User: The target is an adhesin from Neisseria, possibly a single domain of it: MIAACATHIPASGFYADESYAKRSEGYDWVGIDIAQIDREHYRVTVNSRSDTNRPTCSGNFTARVVGRDTLQVDSEQGPFQLVFGKDSLTIDSEEDDRILYYFCRGGASLIGEYHKFR

The starting minibinder is: GPPLSSLSAAELRELLMRELFRQRLRQFRAQNPPNPEAEEQSRRNTQRPAAQRNDELDEPPDARQFKQFVADFQQEQQQQ

Backbone model:
């Protein structure tokens, strides 16, 4: 099954940072929705649960598959990557991690590890 | 990627703007290298309850500097 071994990126999923489990305690959280568009492209949507009019992070991107476990977003503010593990993904930027603060407020960023939820 | 002759005018403009931004980003990065301590401080700040955060005080200087750079770039393009 060569095709089954070609990628480790699920066709869809919701991943959330460590604060998601503490959302009832007043922690902000960031969630990443992925949905495959076609063989080489994904929709990546950034959600944050905020009880205010001002979400902590936001974003909606088209990402392309650049490796068996890696999506790259070529945003207008520079490129960044989502690297997938078994039940997780990690967001960082090889070019400049400051790019990942652009989509967030209050010292938050998209940088870090997110764990899969249903 | 596809030959430039096969792209629409809008696609060509988007590629040009992305490349121009990347060139400006490389210059900015050379003059303002990232500070690893600022990144670590940001990680600690995001592990606090939201009620304890202050948008202006909690934002790392590196992040504020980058956002200003993006704003300046965007304003320059709108004036053209």
């Amino acid at each position: 099954m060569i095709a089954a071994c070609a990628t480790h990126i699920p066709a869809s999923g919701f991943y959330a940072d460590e604060s998601y489990a503490k959302r009832s305690e007043g922690y902000d959280w960031v969630g990443i929705d992925i949905a495959q568009i076609d063989r080489e492209h994904y929709r990546v949507t950034v959600n944050s649960r905020s009880d205010t009019n001002r979400p902590t992070c936001s974003g909606n991107f088209t990402a392309r598959v650049v490796g068996r476990d890696t999506l790259q977003v070529d945003s207008e503010q520079g490129p960044f990557q989502l690297v997938f593990g078994k039940d997780s993904l990690t967001i960082d930027s090889e070019e400049d991690d400051r790019i990942l603060y652009y989509f967030c407020r209050g010292g938050a960023s998209l940088i870090g590890e997110y764990h899969k939820f249903r | 990627g596809p030959p430039l002759s096969s792209l629409s005018a809008a696609e060509l403009r988007e590629l040009l703007m992305r490349e121009l931004f990347r060139q400006r980003l490389r210059q900015f990065r050379a003059q303002n290298p990232p500070n690893p301590e600022a990144e670590e401080q940001s990680r600690r700040n995001t592990q606090r309850p939201a009620a304890q955060r202050n948008d202006e005080l909690d934002e790392p200087p590196d992040a504020r500097q980058f956002k200003q750079f993006v704003a300046d770039f965007q304003q320059e393009q709108q004036q053209q």

All structures and binding effects discussed here are computed predictions, not laboratory measurements.

What does R29H/R48Q/Q74R do to the binder?

Advisor: This mutant is predicted to bind far worse. In the starting design, our template, Arg29 forms a salt bridge with target Asp96 and hydrogen-bonds to the Glu95 backbone, while binder Arg48 and Gln74 only graze the target. The mutant has no reliable placement, so its contacts cannot tell us which mutation matters.

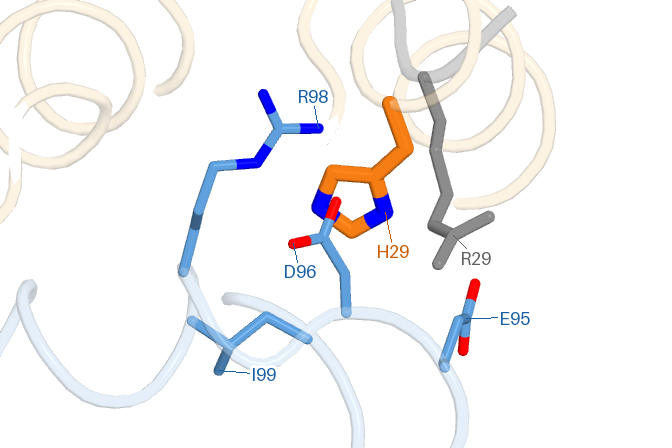
R29H overlaid on the template's pose near Glu95, Asp96 and Arg98, with the old side chain gray, the new one orange and target residues blue. In every panel, a dashed line is a polar contact in that particular model; the description keeps to bonds found in a majority of the models.

User: What about L25I/N32E/K67Q?

Advisor: Predicted binding falls sharply, and the pose becomes uncertain. In the template, Leu25 rests against target Glu95 and Ile99, the Asn32 backbone bonds to target Arg98, and Lys67 bonds to the backbone of target Tyr101 and Cys104. Glutamine is shorter than lysine and uncharged, so it may hold that backbone less well.

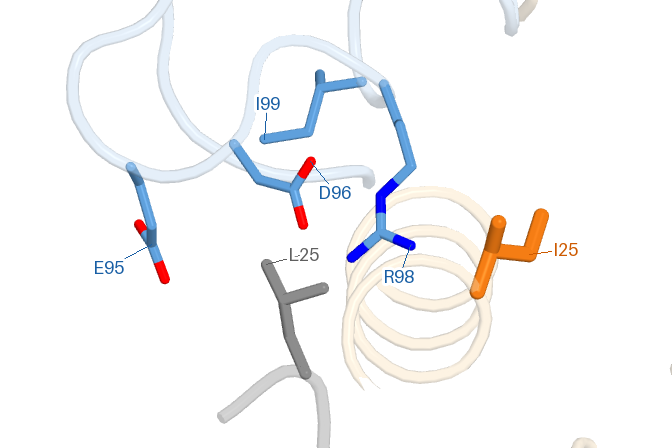
L25I overlaid on the template's pose near target Glu95, Asp96, Arg98 and Ile99.

User: And R29N/D55S/K67I?

Advisor: It is predicted to bind much worse, with no dependable pose. Binder Asp55 pairs with target Arg54 and Arg105, which neutral serine cannot match. Asn29 gives up the charge facing target Asp96, and the Ile67 side chain cannot donate hydrogen bonds. Any of these losses could contribute.

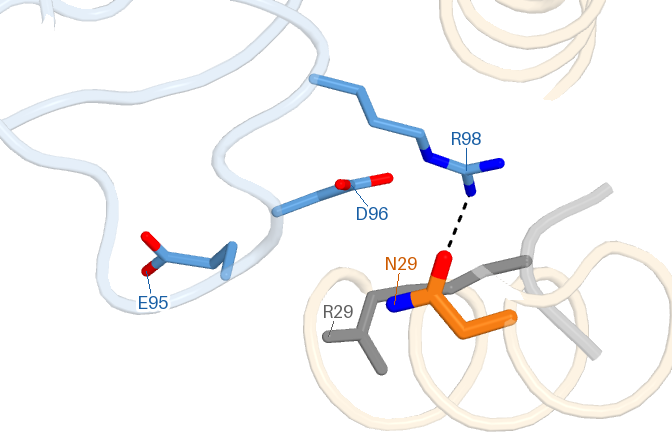
R29N near target Glu95, Asp96 and Arg98.

User: How does R48N/P49M/E59V fare?

Advisor: These loop mutations are predicted to diminish binding greatly, leaving the placement unresolved. Binder Pro49 lies against target Tyr27, whereas Arg48 and Glu59 make only glancing contact. Proline restricts the backbone, so flexible methionine may loosen the loop as well as alter the packing.

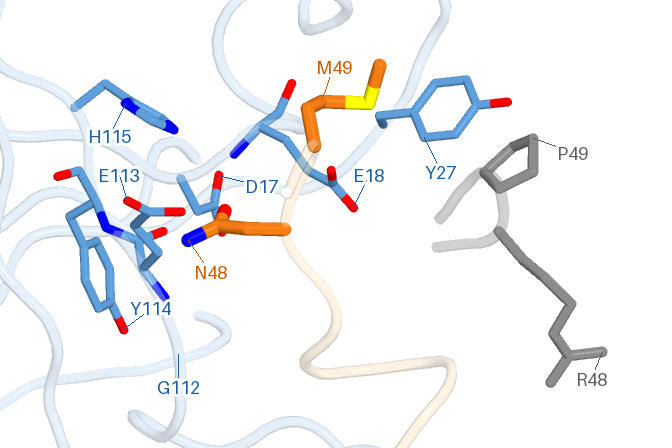
P49M and R48N overlaid on the template's pose near target Asp17, Glu18 and Tyr27.

User: What happens with R43L/K67Y/Q74S?

Advisor: The mutant is predicted to bind far worse, in a different pose. Binder Tyr67 merely brushes target Gln77, where lysine bonded to the target backbone and lay along Tyr102. Binder Ser74 finds a hydrogen bond to target Arg98, and position 43 has no consistent contact either way. Losing the lysine anchor plausibly lets the binder move.

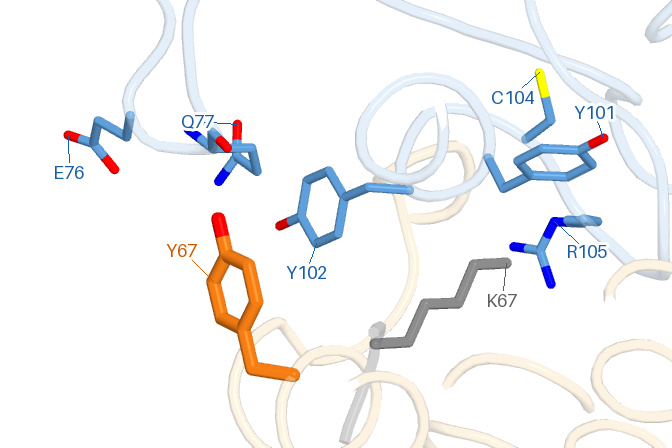
K67Y with target Gln77, Tyr101, Tyr102 and Cys104.

User: What about just R29H/R48Q?

Advisor: This pair is also predicted to bind far worse, without a trustworthy pose, so the earlier loss does not require Q74R. Histidine is shorter than arginine and mostly neutral, which could cost the salt bridge to target Asp96, but its effect is not separated from that of R48Q.

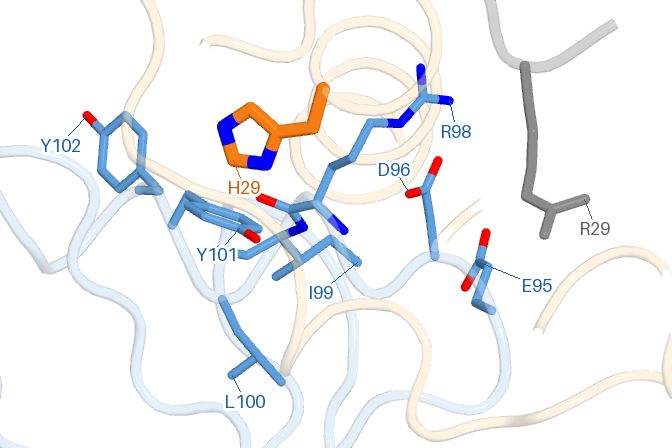
R29H overlaid on the template's pose beside the target stretch from Glu95 to Tyr102.

User: And F28Y/A51G/V70A?

Advisor: Binding is predicted to be worse. Binder Tyr28 only skims target Arg98, against which phenylalanine packed, and the smaller Ala70 keeps target Tyr102 but loses Gln77. Position 51 stays without a lasting contact. Binder Asp62 gains a salt bridge to Arg98, but Pro60 leaves target Tyr101, so thinner packing may outweigh the gain.

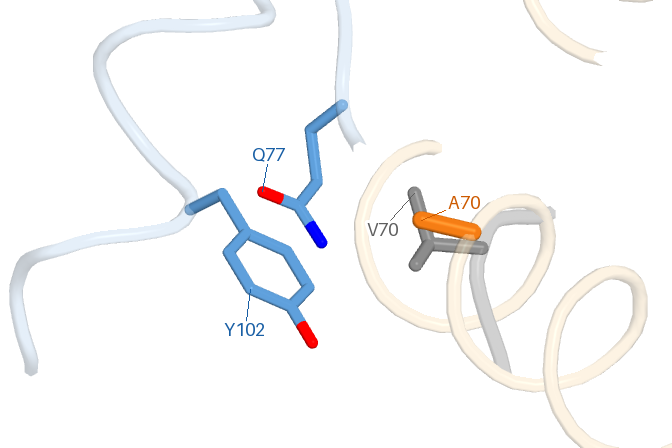
V70A beside target Gln77 and Tyr102.

User: What does R29H/P60I/D62E do?

Advisor: It is predicted to bind better and becomes the template. Binder His29 hydrogen-bonds to target Asp96 and removes a positive charge near target Arg98, with which the longer Glu62 forms a salt bridge. Ile60 retains proline's packing on target Tyr101 and Gly107, while binder Asp58 and Glu59 engage target Gly106 and Gly107. R29H also appears in two much poorer mutants, so its effect seems to depend on its companions.

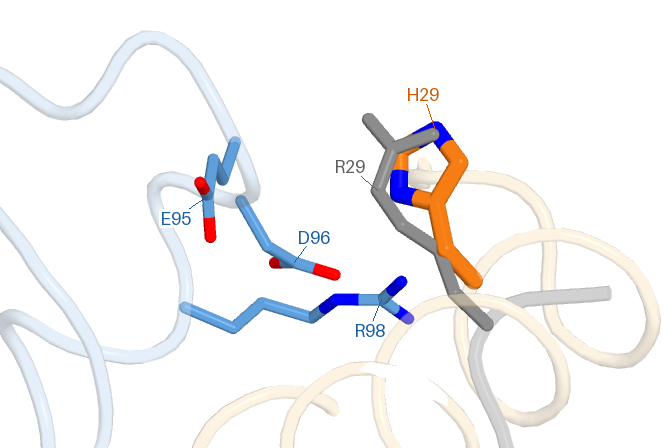
R29H beside target Glu95, Asp96 and Arg98.

User: How about L25N/F66W?

Advisor: A large drop in binding is predicted, with no clear pose. Binder Phe66 sits against target Arg98, Ile99 and Tyr102, and Leu25 lightly touches Ile99 too. Tryptophan may be too bulky for this patch, while asparagine brings a polar group to it and favors helices less than leucine.

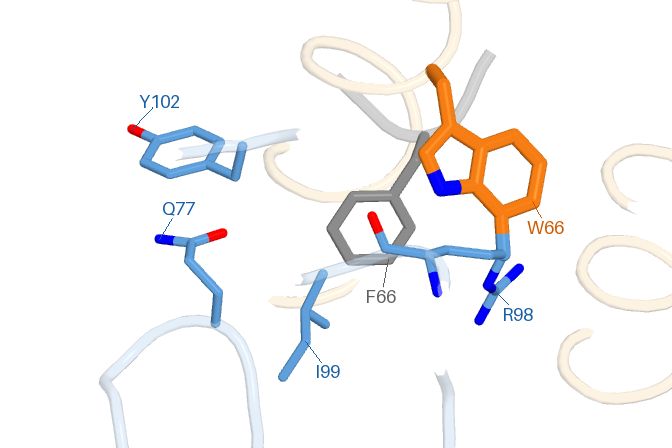
F66W with target Gln77, Arg98, Ile99 and Tyr102.

User: And F28Y/A38I/A50R?

Advisor: The mutant is predicted to bind far worse and cannot be placed reliably. The binder's Ala50 backbone bonds to that of target Gly26, and a large arginine might disturb this close approach. Binder Ala38 only grazes target Tyr101. F28Y, facing target Arg98, now features in two poorer mutants, though never alone.

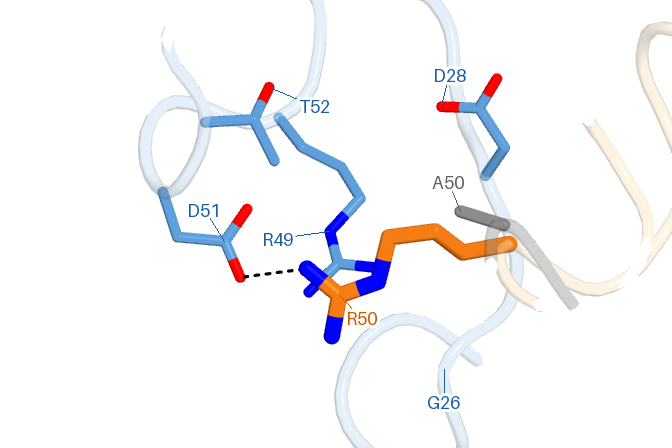
A50R near target Gly26, Asp28 and Arg49.

User: What is the effect of A50V/E62G?

Advisor: It is predicted to diminish binding severely, and the pose is in doubt. Glycine removes the binder side chain that pairs with target Arg98 and may weaken the third helix. Branched valine at binder position 50 could also hinder the backbone bond to target Gly26.

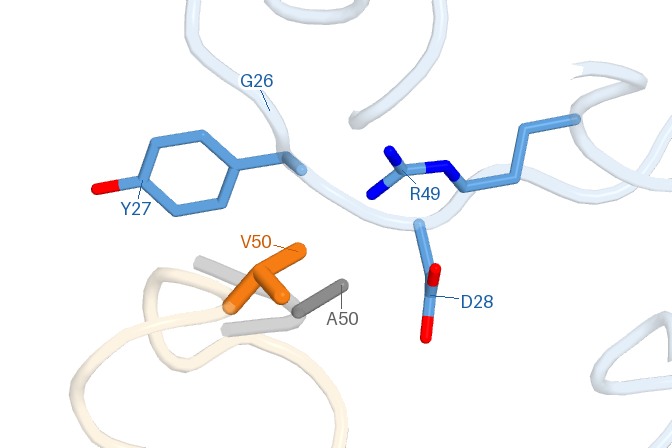
A50V overlaid on the template's pose near target Gly26, Tyr27, Asp28 and Arg49.

User: What about H29D/S42K/Q74W?

Advisor: This one is predicted to bind worse, and the pose shifts. Binder Asp29 pairs with target Arg98 instead of bonding to Asp96, while Phe28 and Asn32 lose hold of that arginine. Lys42 lacks serine's bond to the target Gly107 backbone and hardly reaches Tyr101, and Trp74 just brushes target Glu76. New contacts from binder Arg18 and Arg22 to target Glu95 apparently do not compensate.

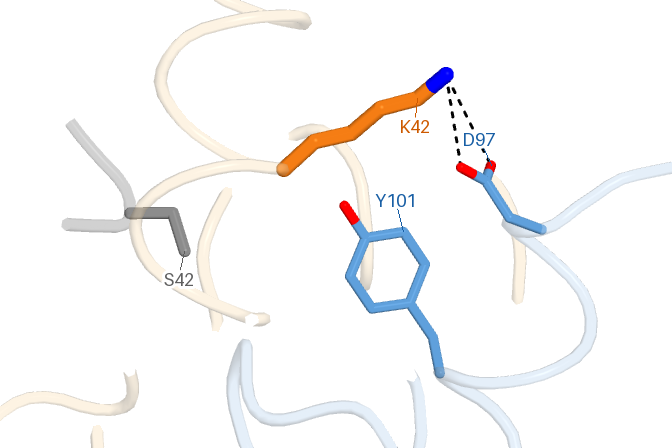
S42K near target Asp97 and Tyr101, with the template overlaid on the mutant's pose.

User: And F28A/N32D/E59R?

Advisor: Much worse binding is predicted, with no settled pose. Alanine removes the binder ring that rests on target Arg98, where the Asn32 backbone also bonds. Binder Glu59 hydrogen-bonds to the backbone of target Gly106 and Gly107; arginine would replace an acceptor with a donor and bring positive charge near target Arg105.

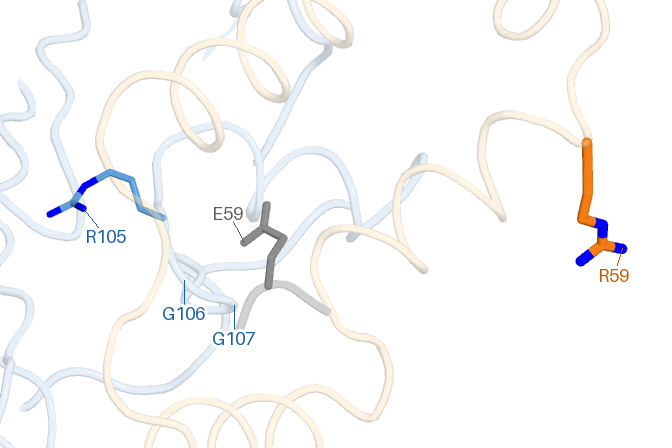
E59R overlaid on the template's pose near target Arg105, Gly106 and Gly107.

User: How does E39A/R48Q fare?

Advisor: It is predicted to boost binding and becomes the template. Binder Glu39 sat close to target Asp97, so alanine probably relieves repulsion, though it gives up packing on target Ile111 and only grazes Tyr101. Where Arg48 brushed target Tyr27, Gln48 makes a backbone bond with target Asp28. R48Q also occurs in poorer mutants, and neither mutation can be credited alone.

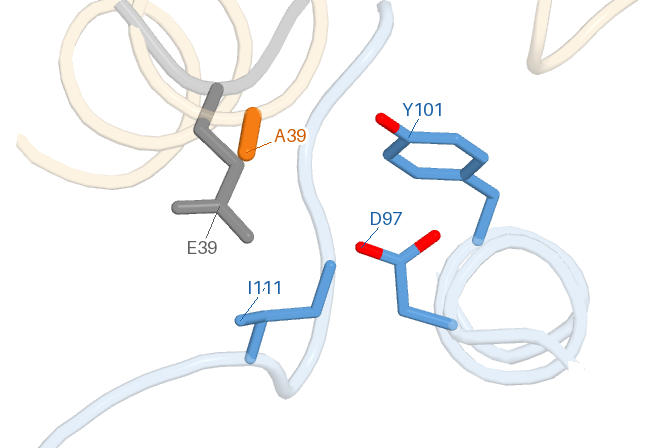
E39A with target Asp97, Tyr101 and Ile111.

User: What happens with S42N/T46A/Q47K?

Advisor: The mutant is predicted to bind far worse, with an uncertain placement. In the template, Ser42 hydrogen-bonds to target Gly107 and Ser109, Thr46 packs on target Ala108 and bonds to the Ser109 backbone, and Gln47 lies against target Asp17 and Ser19. Replacing both small hydroxyl side chains probably disrupts this close fit.

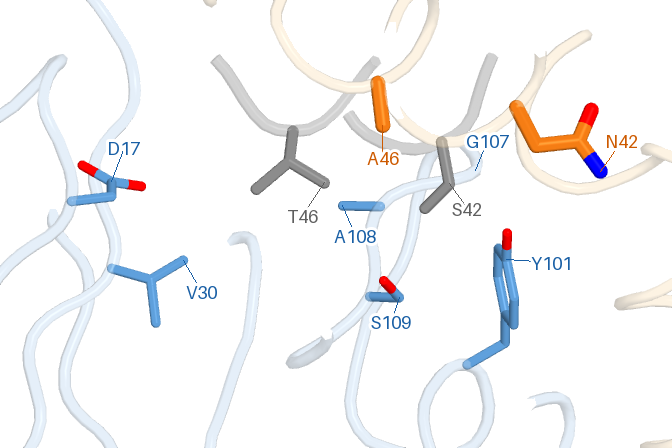
S42N and T46A near target Tyr101, Gly107, Ala108 and Ser109.

User: And R18L/Q74R?

Advisor: Together they are predicted to diminish binding. Binder Leu18 cannot make arginine's hydrogen bond to the target Asp74 backbone, and Arg22 loses its packing on target Pro79. Binder Arg74 gains a bond to target Tyr102 and Glu62 pairs with target Arg98, but the first helix's looser grip may count for more.

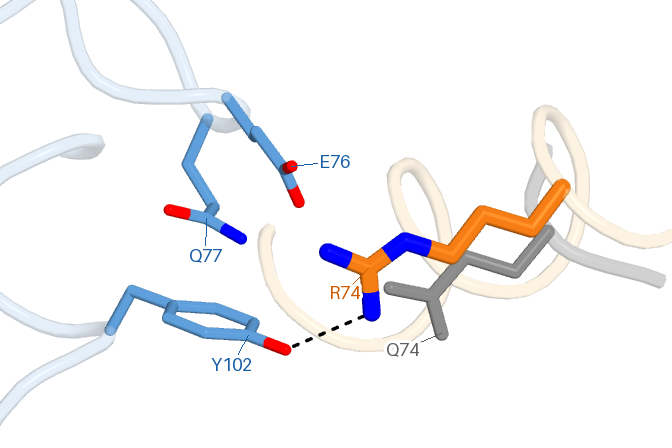
Q74R near target Glu76, Gln77 and Tyr102.

User: What about P49Y/A50G/K67E?

Advisor: Predicted binding is far worse, and no pose is convincing. Binder Glu67 reverses the charge of the lysine that bonds to the target Cys104 backbone. Replacing binder Pro49 and Ala50 also probably makes the loop against target Gly26, Tyr27 and Arg49 more flexible.

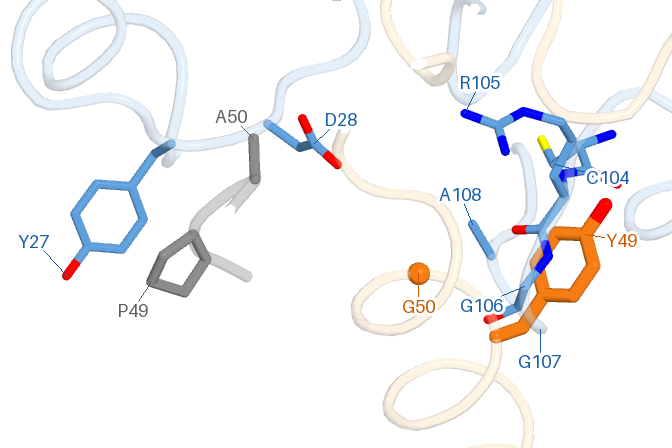
A50G and P49Y overlaid on the template's pose near target Tyr27 and Asp28.

User: What does E14Q/H29R/I60P do?

Advisor: It is predicted to bind worse. Binder Gln14 removes a like charge near target Glu76, and Pro60 packs where isoleucine did. Arg29 keeps the bond to the target Glu95 backbone but loses histidine's bond to Asp96. Binder Asn45 and Thr46 also lose bonds to target Gly106 and Ser109. The result is consistent with His29, Ile60 or both helping, though E14Q clouds the comparison.

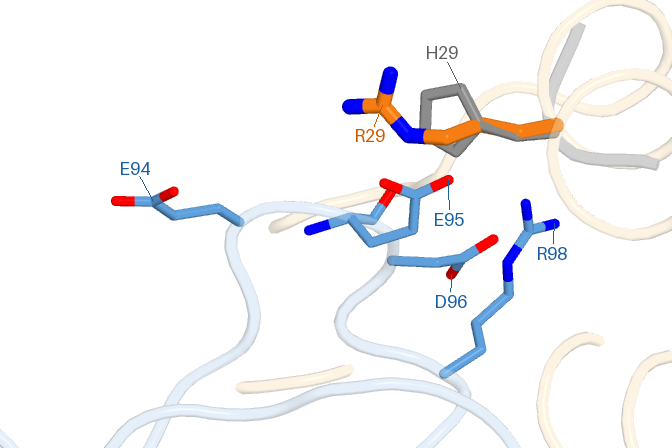
H29R beside target Glu94, Glu95, Asp96 and Arg98.

User: And S42A/P49A/D58P?

Advisor: These mutations are predicted to diminish binding greatly. Binder Ala42 touches target Gly107 but lacks serine's hydrogen bonds, Ala49 loses target Tyr27, and Pro58 only skims target Gly106 and Gly107. Binder Asn45 and Thr46 lose their bonds to the target backbone too. A new salt bridge from binder Glu56 to target Arg105 seems too little to offset this.

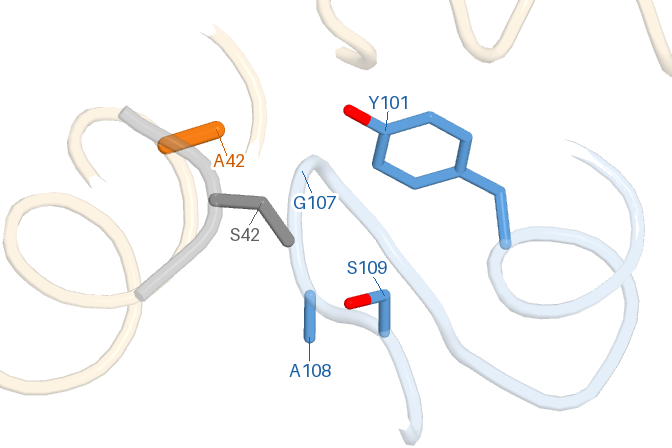
S42A with target Tyr101, Gly107, Ala108 and Ser109.

User: Which design is best overall?

Advisor: The template carrying R29H/E39A/R48Q/P60I/D62E is predicted to bind far better than the start, with a confidently modelled interface. Its sequence is: GPPLSSLSAAELRELLMRELFRQRLRQFHAQNPPNPEAAEQSRRNTQQPAAQRNDELDEIPEARQFKQFVADFQQEQQQQ

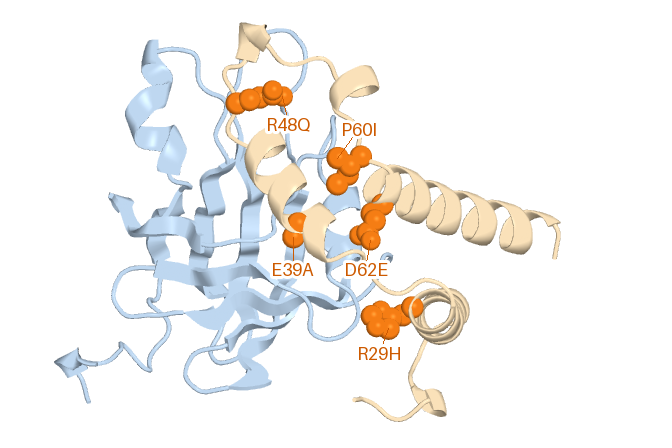
The final complex, with the target pale blue, the binder pale orange and side chains that differ from the start as orange spheres.

User: What does this target want from a binder?

Advisor: The predictions favor close packing around target Arg98, Ile99, Tyr101 and Tyr102, supplied by binder Leu25, Phe28, Ile60, Phe66 and Val70, with acidic Glu62 beside Arg98. They favor hydrogen bonds to the target backbone from Cys104 to Ser109, using the long, positive Lys67, the small hydroxyls of Ser42 and Thr46, and Asn45 and Glu59.

Elsewhere, the favored binder has arginines at 18 and 22 facing target Asp74, His29 bonding to target Asp96, and Asp55 pairing with target Arg54 and Arg105. Its Gln48, Pro49 and Ala50 hold a loop against target Gly26 to Asp28.

The predictions argue against an acid at binder position 39 near target Asp97, against replacing Phe28, Ser42, Pro49, Ala50 or Lys67, and against gaining a salt bridge at the cost of established packing and backbone bonds. Since every mutant combines mutations, these preferences for single positions remain inferences.